# Mutations in a nanobody designed against a bacterial DUF5082 domain-containing protein

Target, a bacterial DUF5082 domain-containing protein: MGRAALQAQLHKLSKDFSTVTANILELESVKSTLSGVSTEITYELTDYDTVKTSYNLAGTSYEQETSNEEKLLKDASTKYEEHKTNTLSKLTIKIDELKSEAAGLRFGMNALSYEIANTEED

Starting nanobody, numbered sequentially along the chain: ELQLVESGGGLVQAGGSLTVSCAASGFTFSDNIIGWSRQAPGKERELVAYISRGGETRYEDTVKGRFTISRDNAKNTLYLQMNSLKPEDTAMYYCARLRFGPRVSFYWGQGTQVTVSG

In silico complex, binder last:
């Protein structure tokens, strides 16, 4: 392979390295942002104590409904946390794959630069 | 199919020696460069040594004089003999293949761990 062809290949590797490096930075930013997203779902009944006092004549029916609502919110929070954790894991795997690719491109650019320096002009 | 399988890593005391091997299959050696990179914890993977297409050996400055890369064509195996090992040589050592052609391509092995204590 002639020197001009090797130089064209080096230029392509350099462009690929820039693209991969930019993708790493973007995914690391997305991962950092996602890590900070809250998965807690909360609400509070306005005047909860007033409503409980006013309607407590029916016994435990109101307290049972409040407990059911709390369970549903907890279940939803748990599901959101599972999705967040799964997504963070997938991001980590992809980032590691891109870092391995970047390292391979650096190896190739180093080796190819040496070969160009030791290849006669076409 | 292309395969690169590293072996021979282990624990060694500072000042000691160790040889790591890379069994290669699935390609011809003409138009290929084969060599070694390493990655220490928390650091980027760095080139250690390779054999050029013309058969000339190249070494990263910090290992020059201590490490020797060689190839056994009959066994299709690449070696890295590491002497005078230092704690900073502790890393995962990867065999790498770079193929020149219409498109440059590369492939890593899975690595072998070298740990230098003391």
């Amino acid at each position: 392979m002639g020197r001009a062809a090797l130089q064209a290949q080096l230029h392509k590797l350099s462009k690929d390295f820039s693209t991969v490096t930019a993708n790493i930075l973007e995914l690391e930013s997305v991962k950092s942002t996602l890590s900070g997203v809250s998965t807690e779902i909360t609400y509070e009944l306005t005047d909860y104590d007033t409503v409980k006092t006013s309607y407590n004549l029916a016994g435990t029916s109101y307290e049972q409904e409040t407990s059911n609502e709390e369970k549903l919110l907890k279940d939803a929070s748990t599901k959101y946390e599972e999705h967040k954790t799964n997504t963070l894991s997938k991001l980590t795997i992809k980032i590691d794959e891109l870092k391995s690719e970047a390292a391979g491109l650096r190896f190739g650019m180093n080796a190819l630069s040496y070969e160009i320096a030791n290849t006669e002009e076409d | 199919e292309l395969q690169l399988v590293e072996s021979g890593g282990g624990l060694v005391q500072a000042g000691g020696s160790l040889t790591v091997s890379c069994a290669a299959s699935g390609f011809t050696f003409s138009d290929n460069i084969i060599g070694w990179s390493r990655q220490a914890p928390g650091k980027e993977r760095e080139l250690v040594a390779y054999i050029s297409r013309g058969g000339e050996t190249r070494y990263e400055d910090t290992v020059k004089g201590r490490f020797t890369i060689s190839r056994d064509n009959a066994k299709n195996t690449l070696y890295l003999q590491m002497n005078s090992l230092k704690p900073e040589d502790t890393a995962m050592y990867y065999c790498a293949r770079l193929r020149f052609g219409p498109r440059v391509s590369f492939y890593w092995g899975q690595g072998t761990q070298v740990t230098v204590s003391g």

All structures and binding effects described here are computed, and none is measured.

Variant 1. If Arg53Ile and Val104Pro are introduced, binding is predicted to weaken. In CDR2, Arg53 forms a salt bridge and a backbone hydrogen bond with target Glu115, which isoleucine only grazes. In CDR3, Pro104 keeps valine's packing against target Gln9 and Leu13 and adds Lys12. The lost charge pair is a plausible cause, although contacts with target Tyr114 also disappear and neither mutation is isolated. The starting design is kept.

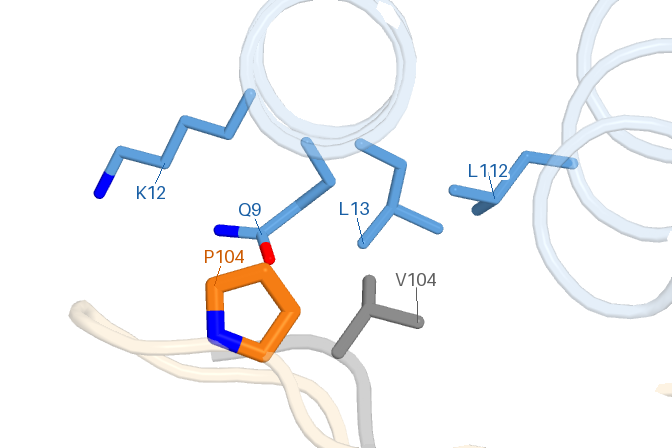
Val104Pro near target Gln9, Lys12 and Leu13, with the old side chain gray, the new one orange and target residues blue. In every panel, a dashed line is a polar contact in that particular model; the text goes by what most predictions agree on, which may be fewer bonds.

Variant 2. According to the model, Arg53Ala with Glu56Lys likely diminishes binding relative to the starting design. Ala53 gives up the bonds to target Glu115, while Lys56, also in CDR2, loses the hydrogen bond to target Tyr114 and merely brushes Asn118. Either polar loss could matter, and both mutations are dropped.

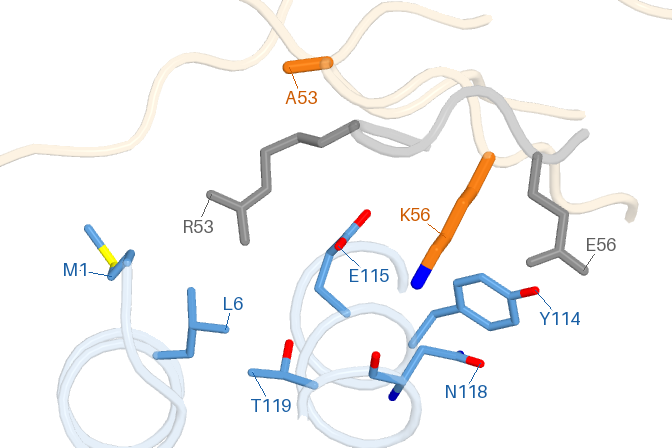
Arg53Ala and Glu56Lys with target Tyr114, Glu115 and Asn118.

Variant 3. The computed verdict on Arg103Pro is improved binding. This CDR3 arginine only skims target Gln9, and proline has no stable contact. Nearby, binder Phe106 shifts from target Leu105 to Phe107. The contacts do not clearly explain the gain, though proline may stiffen the loop in a useful shape. This becomes the best design so far.

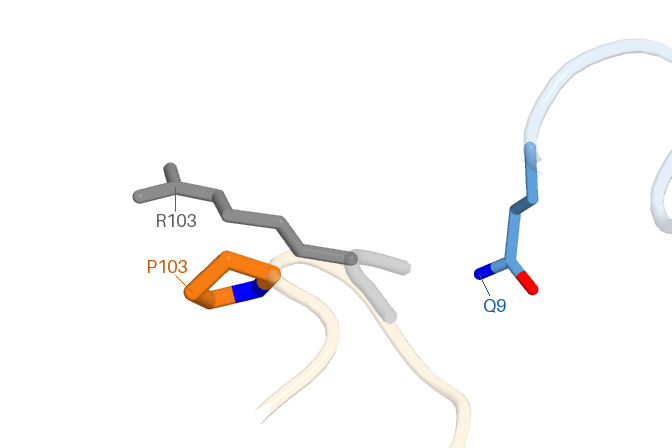
Arg103Pro with target Gln9.

Variant 4. Introducing Gly35Phe and Phe100Ile greatly decreases predicted affinity. In CDR1, Phe35 packs against target Phe107, which glycine hardly reaches. In CDR3, Ile100 abandons target Ala111, Leu112 and Glu115 for Leu6, and elsewhere binder Glu44 loses its salt bridge to target Arg106. Crowding around Phe107 or the lost CDR3 packing may be responsible. Neither mutation is kept.

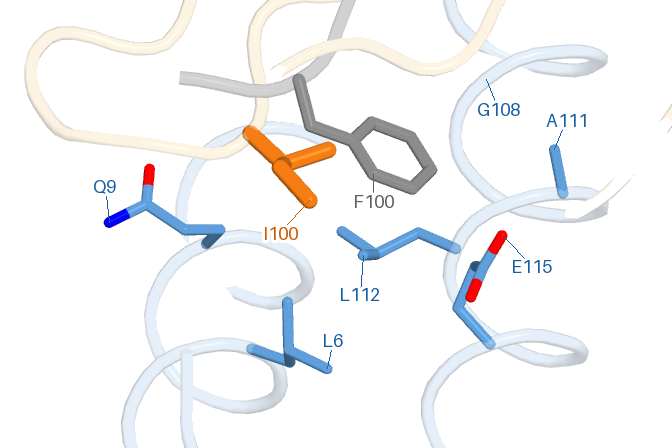
Phe100Ile with target Leu6, Ala111, Leu112 and Glu115.

Variant 5. If Pro102Thr is introduced, binding is expected to suffer. Both residues make only glancing contact from CDR3 with target Gln9, so the contacts leave this result unexplained. Pro102 stays.

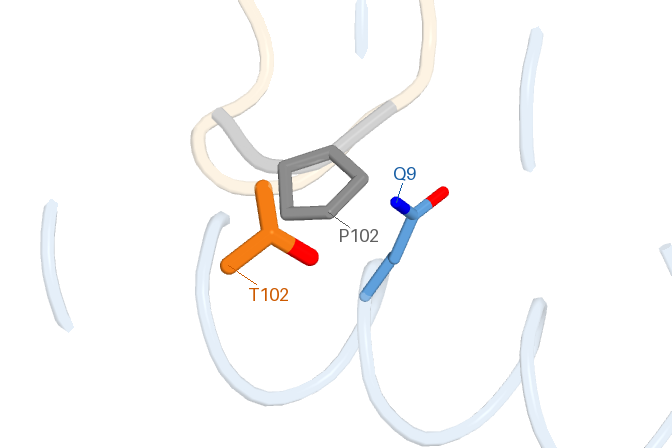
Pro102Thr with target Gln9.

Variant 6. The model suggests that Glu56Arg with Val104Phe enhances binding. Arg56 preserves the hydrogen bond to target Tyr114 and also lies against that residue. Phe104 keeps valine's contact with target Leu13 and exchanges Gln9 for Leu105 and Gly108. A larger ring plausibly covers this nonpolar patch better, but the credit cannot be divided. Both mutations are carried forward.

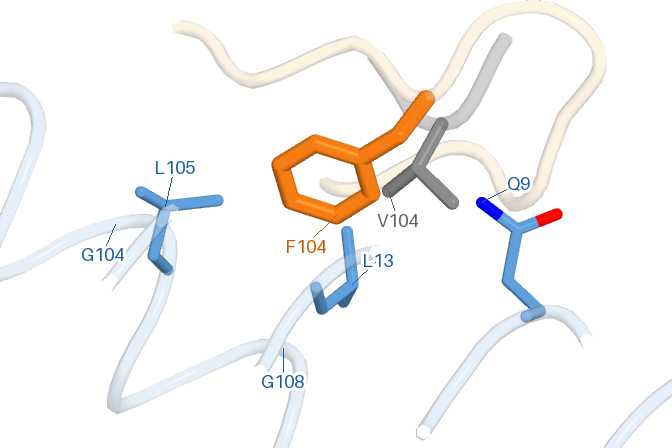
Val104Phe with target Gln9, Leu13, Leu105 and Gly108.

Variant 7. The predicted verdict on Ala96Ile with Phe100Leu, both in CDR3, is stronger binding. Ile96 rests against target Phe107, as alanine does. Leu100 gives up target Ala111, retains Leu112 and gains a backbone hydrogen bond to Gln9, while binder Phe106 trades target Phe107 for Glu101. The loop may seat better, though neither mutation is tested alone here. Both join the best design so far.

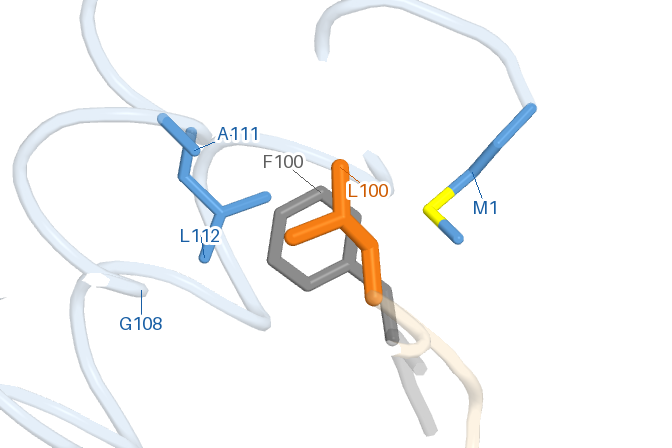
Phe100Leu with target Gly108, Ala111 and Leu112.

Variant 8. Introducing Gly101Leu and Phe106Asn into CDR3 sharply lowers modelled affinity. Position 101 has only marginal contacts before and after. Phe106 covers target Glu101 and Gly104, whereas asparagine reaches only Gly104. Glycine leaves a flat patch on a helix, which probably suits a broad ring better than a small amide, although replacing binder Gly101 could also strain the loop. The pair is discarded.

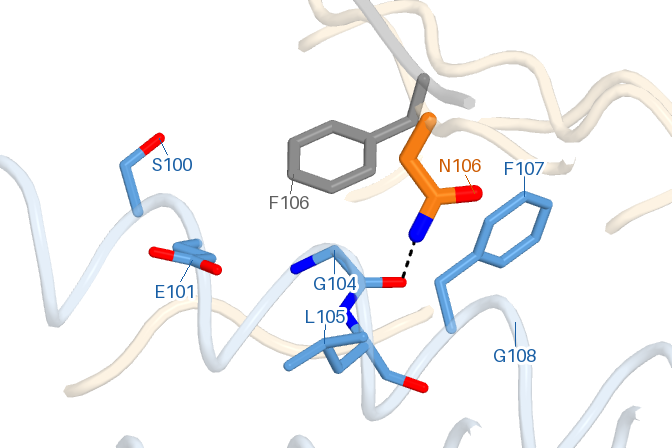
Phe106Asn with target Glu101, Gly104 and Leu105.

Variant 9. If Arg58Lys and Pro102Asp are introduced, predicted binding stays about the same. In CDR2, Lys58 lies against target Tyr114 as arginine does, and Asp102, like proline, only grazes target Met1 and Gln9. Proline therefore seems not to be essential at 102, despite the threonine result. Neither mutation is adopted.

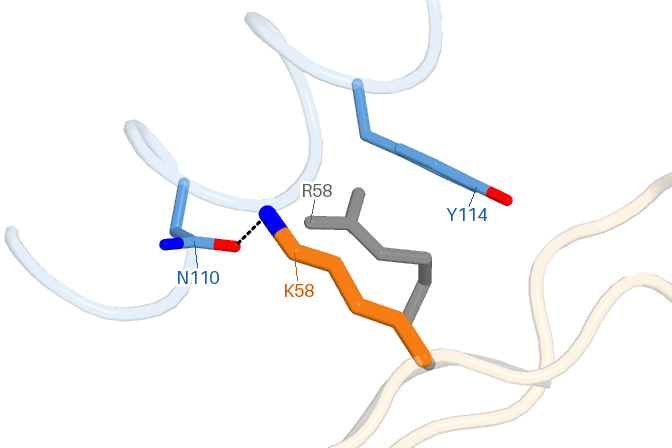
Arg58Lys with target Asn110 and Tyr114.

Variant 10. According to the model, Arg58Lys alone likely has little effect on binding. Packing against target Tyr114 persists, presumably because both long, positively charged side chains suit an aromatic ring. Arg58 is retained.

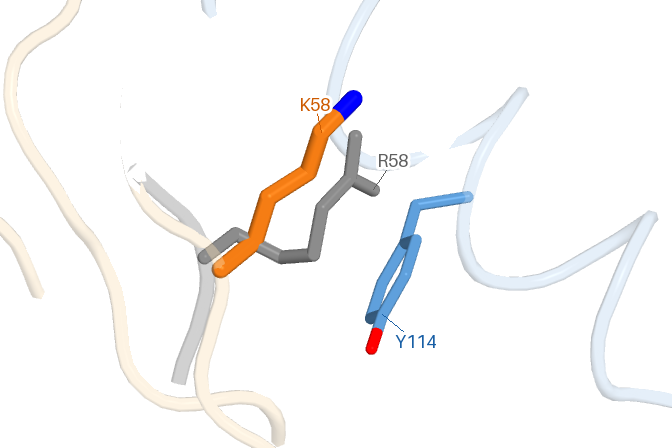
Arg58Lys with target Tyr114.

Variant 11. The computed verdict on Arg56Asn with Ile96Ala is essentially unchanged binding. Asn56 still hydrogen-bonds to target Tyr114, and Ala96 still meets target Phe107. Unless the effects cancel, neither a positive charge at 56 nor bulk at 96 appears necessary. The best design so far stands.

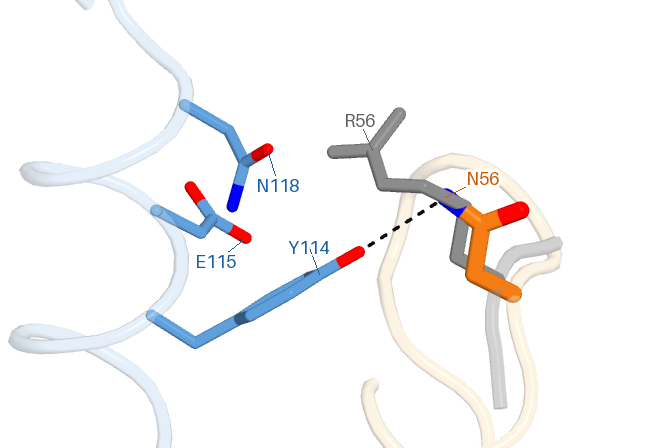
Arg56Asn with target Tyr114, Glu115 and Asn118.

Variant 12. Introducing Tyr50Trp and Leu100Val leaves expected affinity about level. In CDR2, Trp50 keeps tyrosine's contacts with target Phe107 and Ala111, reaches Tyr114 and hydrogen-bonds to Asn110. The shorter Val100 loses the backbone bond to target Gln9 and close packing with Leu112. A gain may offset a loss, or both may be minor. Neither mutation is carried forward.

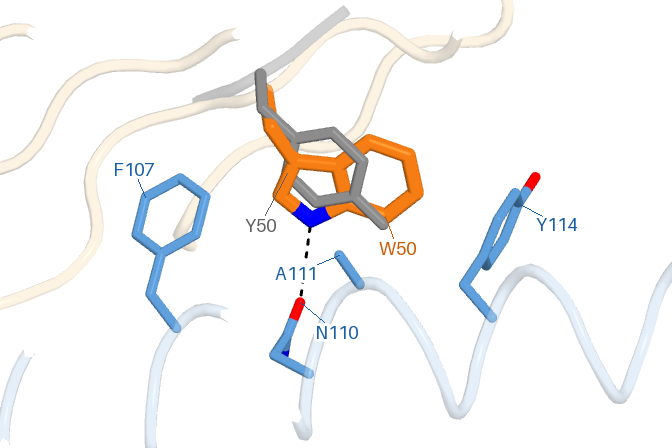
Tyr50Trp with target Phe107, Asn110, Ala111 and Tyr114.

Variant 13. If Leu98Val is introduced, no appreciable change in binding is predicted. This CDR3 leucine sits against target Phe107 and Gly108, and valine keeps only Phe107, suggesting that the Gly108 contact is dispensable here. Leu98 remains.

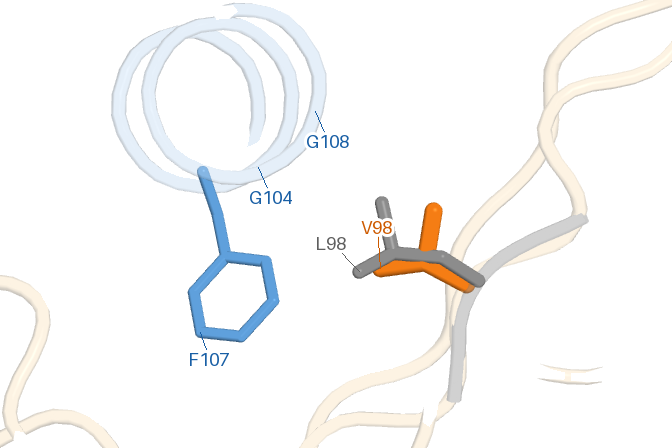
Leu98Val with target Gly104, Phe107 and Gly108.

Variant 14. The model indicates that Leu98Met likely makes little difference to binding. Methionine, similarly hydrophobic and close in size, preserves the contacts with target Phe107 and Gly108. It is not adopted.

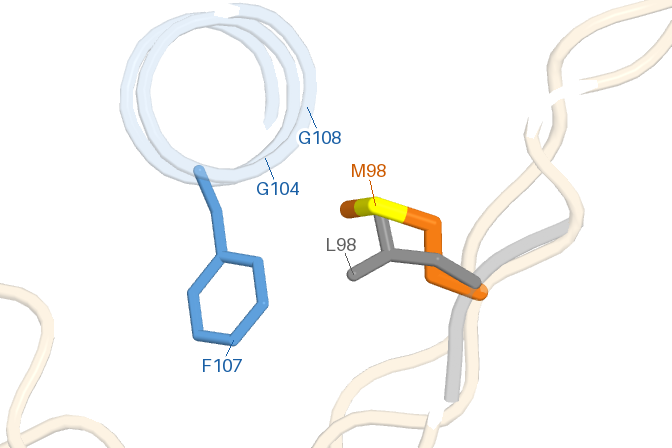
Leu98Met with target Gly104, Phe107 and Gly108.

Variant 15. The predicted verdict on Ile96Met with Leu98Ile is roughly equal binding. Both positions still meet target Phe107, although Ile98 loses Gly108. Binder Ser37 and Arg45 gain contact with Phe107 as binder Tyr50 loses it, so this ring seems to accept several packing arrangements. The best design so far is unchanged.

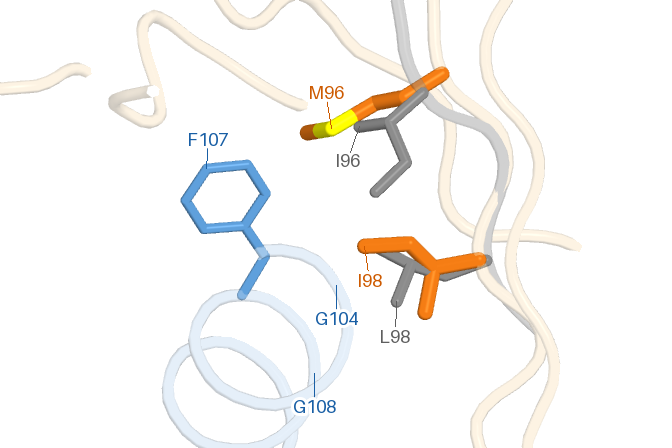
Ile96Met and Leu98Ile with target Gly104, Phe107 and Gly108.

Variant 16. Introducing Arg58Ser and Phe106Leu greatly reduces computed affinity. Serine scarcely reaches target Tyr114, and Leu106 keeps target Gly104 but swaps Glu101 for Phe107. Binder Leu100 also loses its bond to target Gln9, and binder Phe104 its packing against target Leu105 and Gly108. This suggests a wider loosening of CDR3, though either mutation may contribute to the decline. Both are rejected.

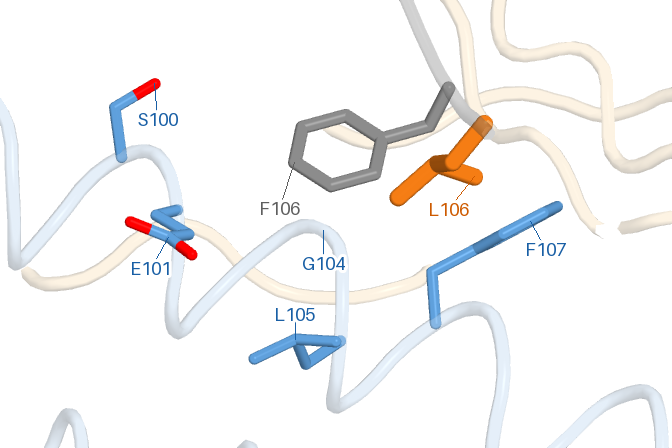
Phe106Leu with target Glu101, Gly104 and Phe107.

Variant 17. If Arg58Thr and Phe106Asn are introduced, binding is predicted to be severely impaired. Threonine loses close contact with target Tyr114, and Asn106 again keeps target Gly104 without Glu101. Every variant replacing Phe106 fares much worse, which implicates its ring, although each carries a second mutation. This pair is also dropped.

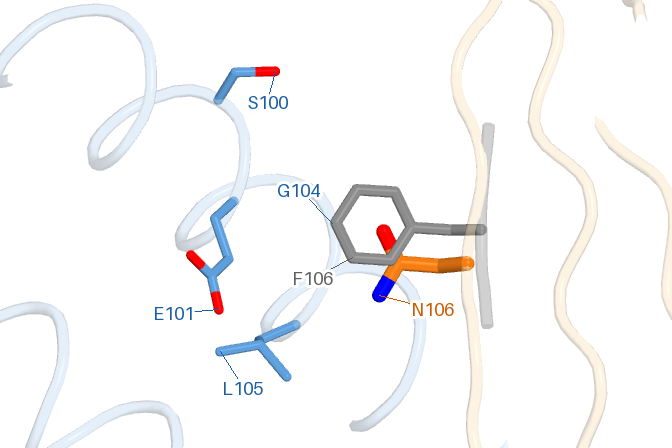
Phe106Asn with target Ser100, Glu101, Gly104 and Leu105.

The best design overall is variant 7, which carries Glu56Arg, Ala96Ile, Phe100Leu, Arg103Pro and Val104Phe. It is predicted to bind far better than the starting design, with moderate confidence in the modelled interface.

Final sequence: ELQLVESGGGLVQAGGSLTVSCAASGFTFSDNIIGWSRQAPGKERELVAYISRGGRTRYEDTVKGRFTISRDNAKNTLYLQMNSLKPEDTAMYYCIRLRLGPPFSFYWGQGTQVTVSG

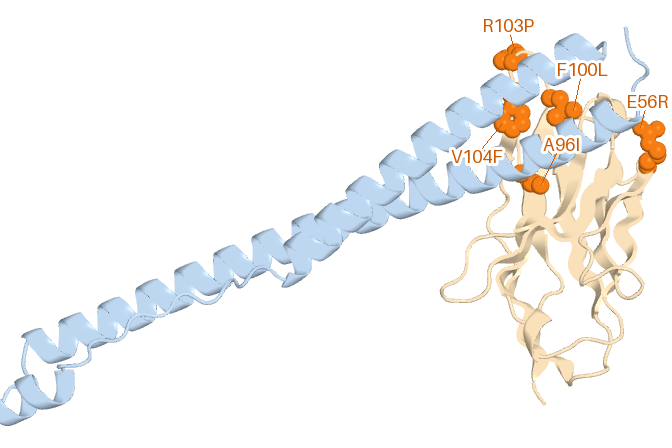
The final complex, with the target pale blue, the binder pale orange and side chains that differ from the start as orange spheres.

Against this target, the predictions favor hydrophobic cover along the helix from Ser100 to Glu115, flanked by polar contacts. In the binder's CDR3, this means Phe106 over target Glu101 and Gly104, and Phe104 against target Leu13, Leu105 and Gly108. Leu100 meets target Leu112 and Gln9, and proline is preferred to arginine at 103. Binder positions 96 and 98 accept various nonpolar side chains against target Phe107, alongside Leu47 and an aromatic residue at 50. The framework also takes part, with Glu44 pairing with target Arg106, and Arg45 and Trp108 resting against target Ala103.

In CDR2, the predictions favor Arg53 opposite target Glu115, with a hydrogen-bonding residue at 56 and a long arginine or lysine at 58 beside target Tyr114. They disfavor threonine at 102 and, on the evidence of paired mutations only, replacing Arg53 or Phe106, shortening residue 58, or combining a bulky residue at 35 with isoleucine at 100.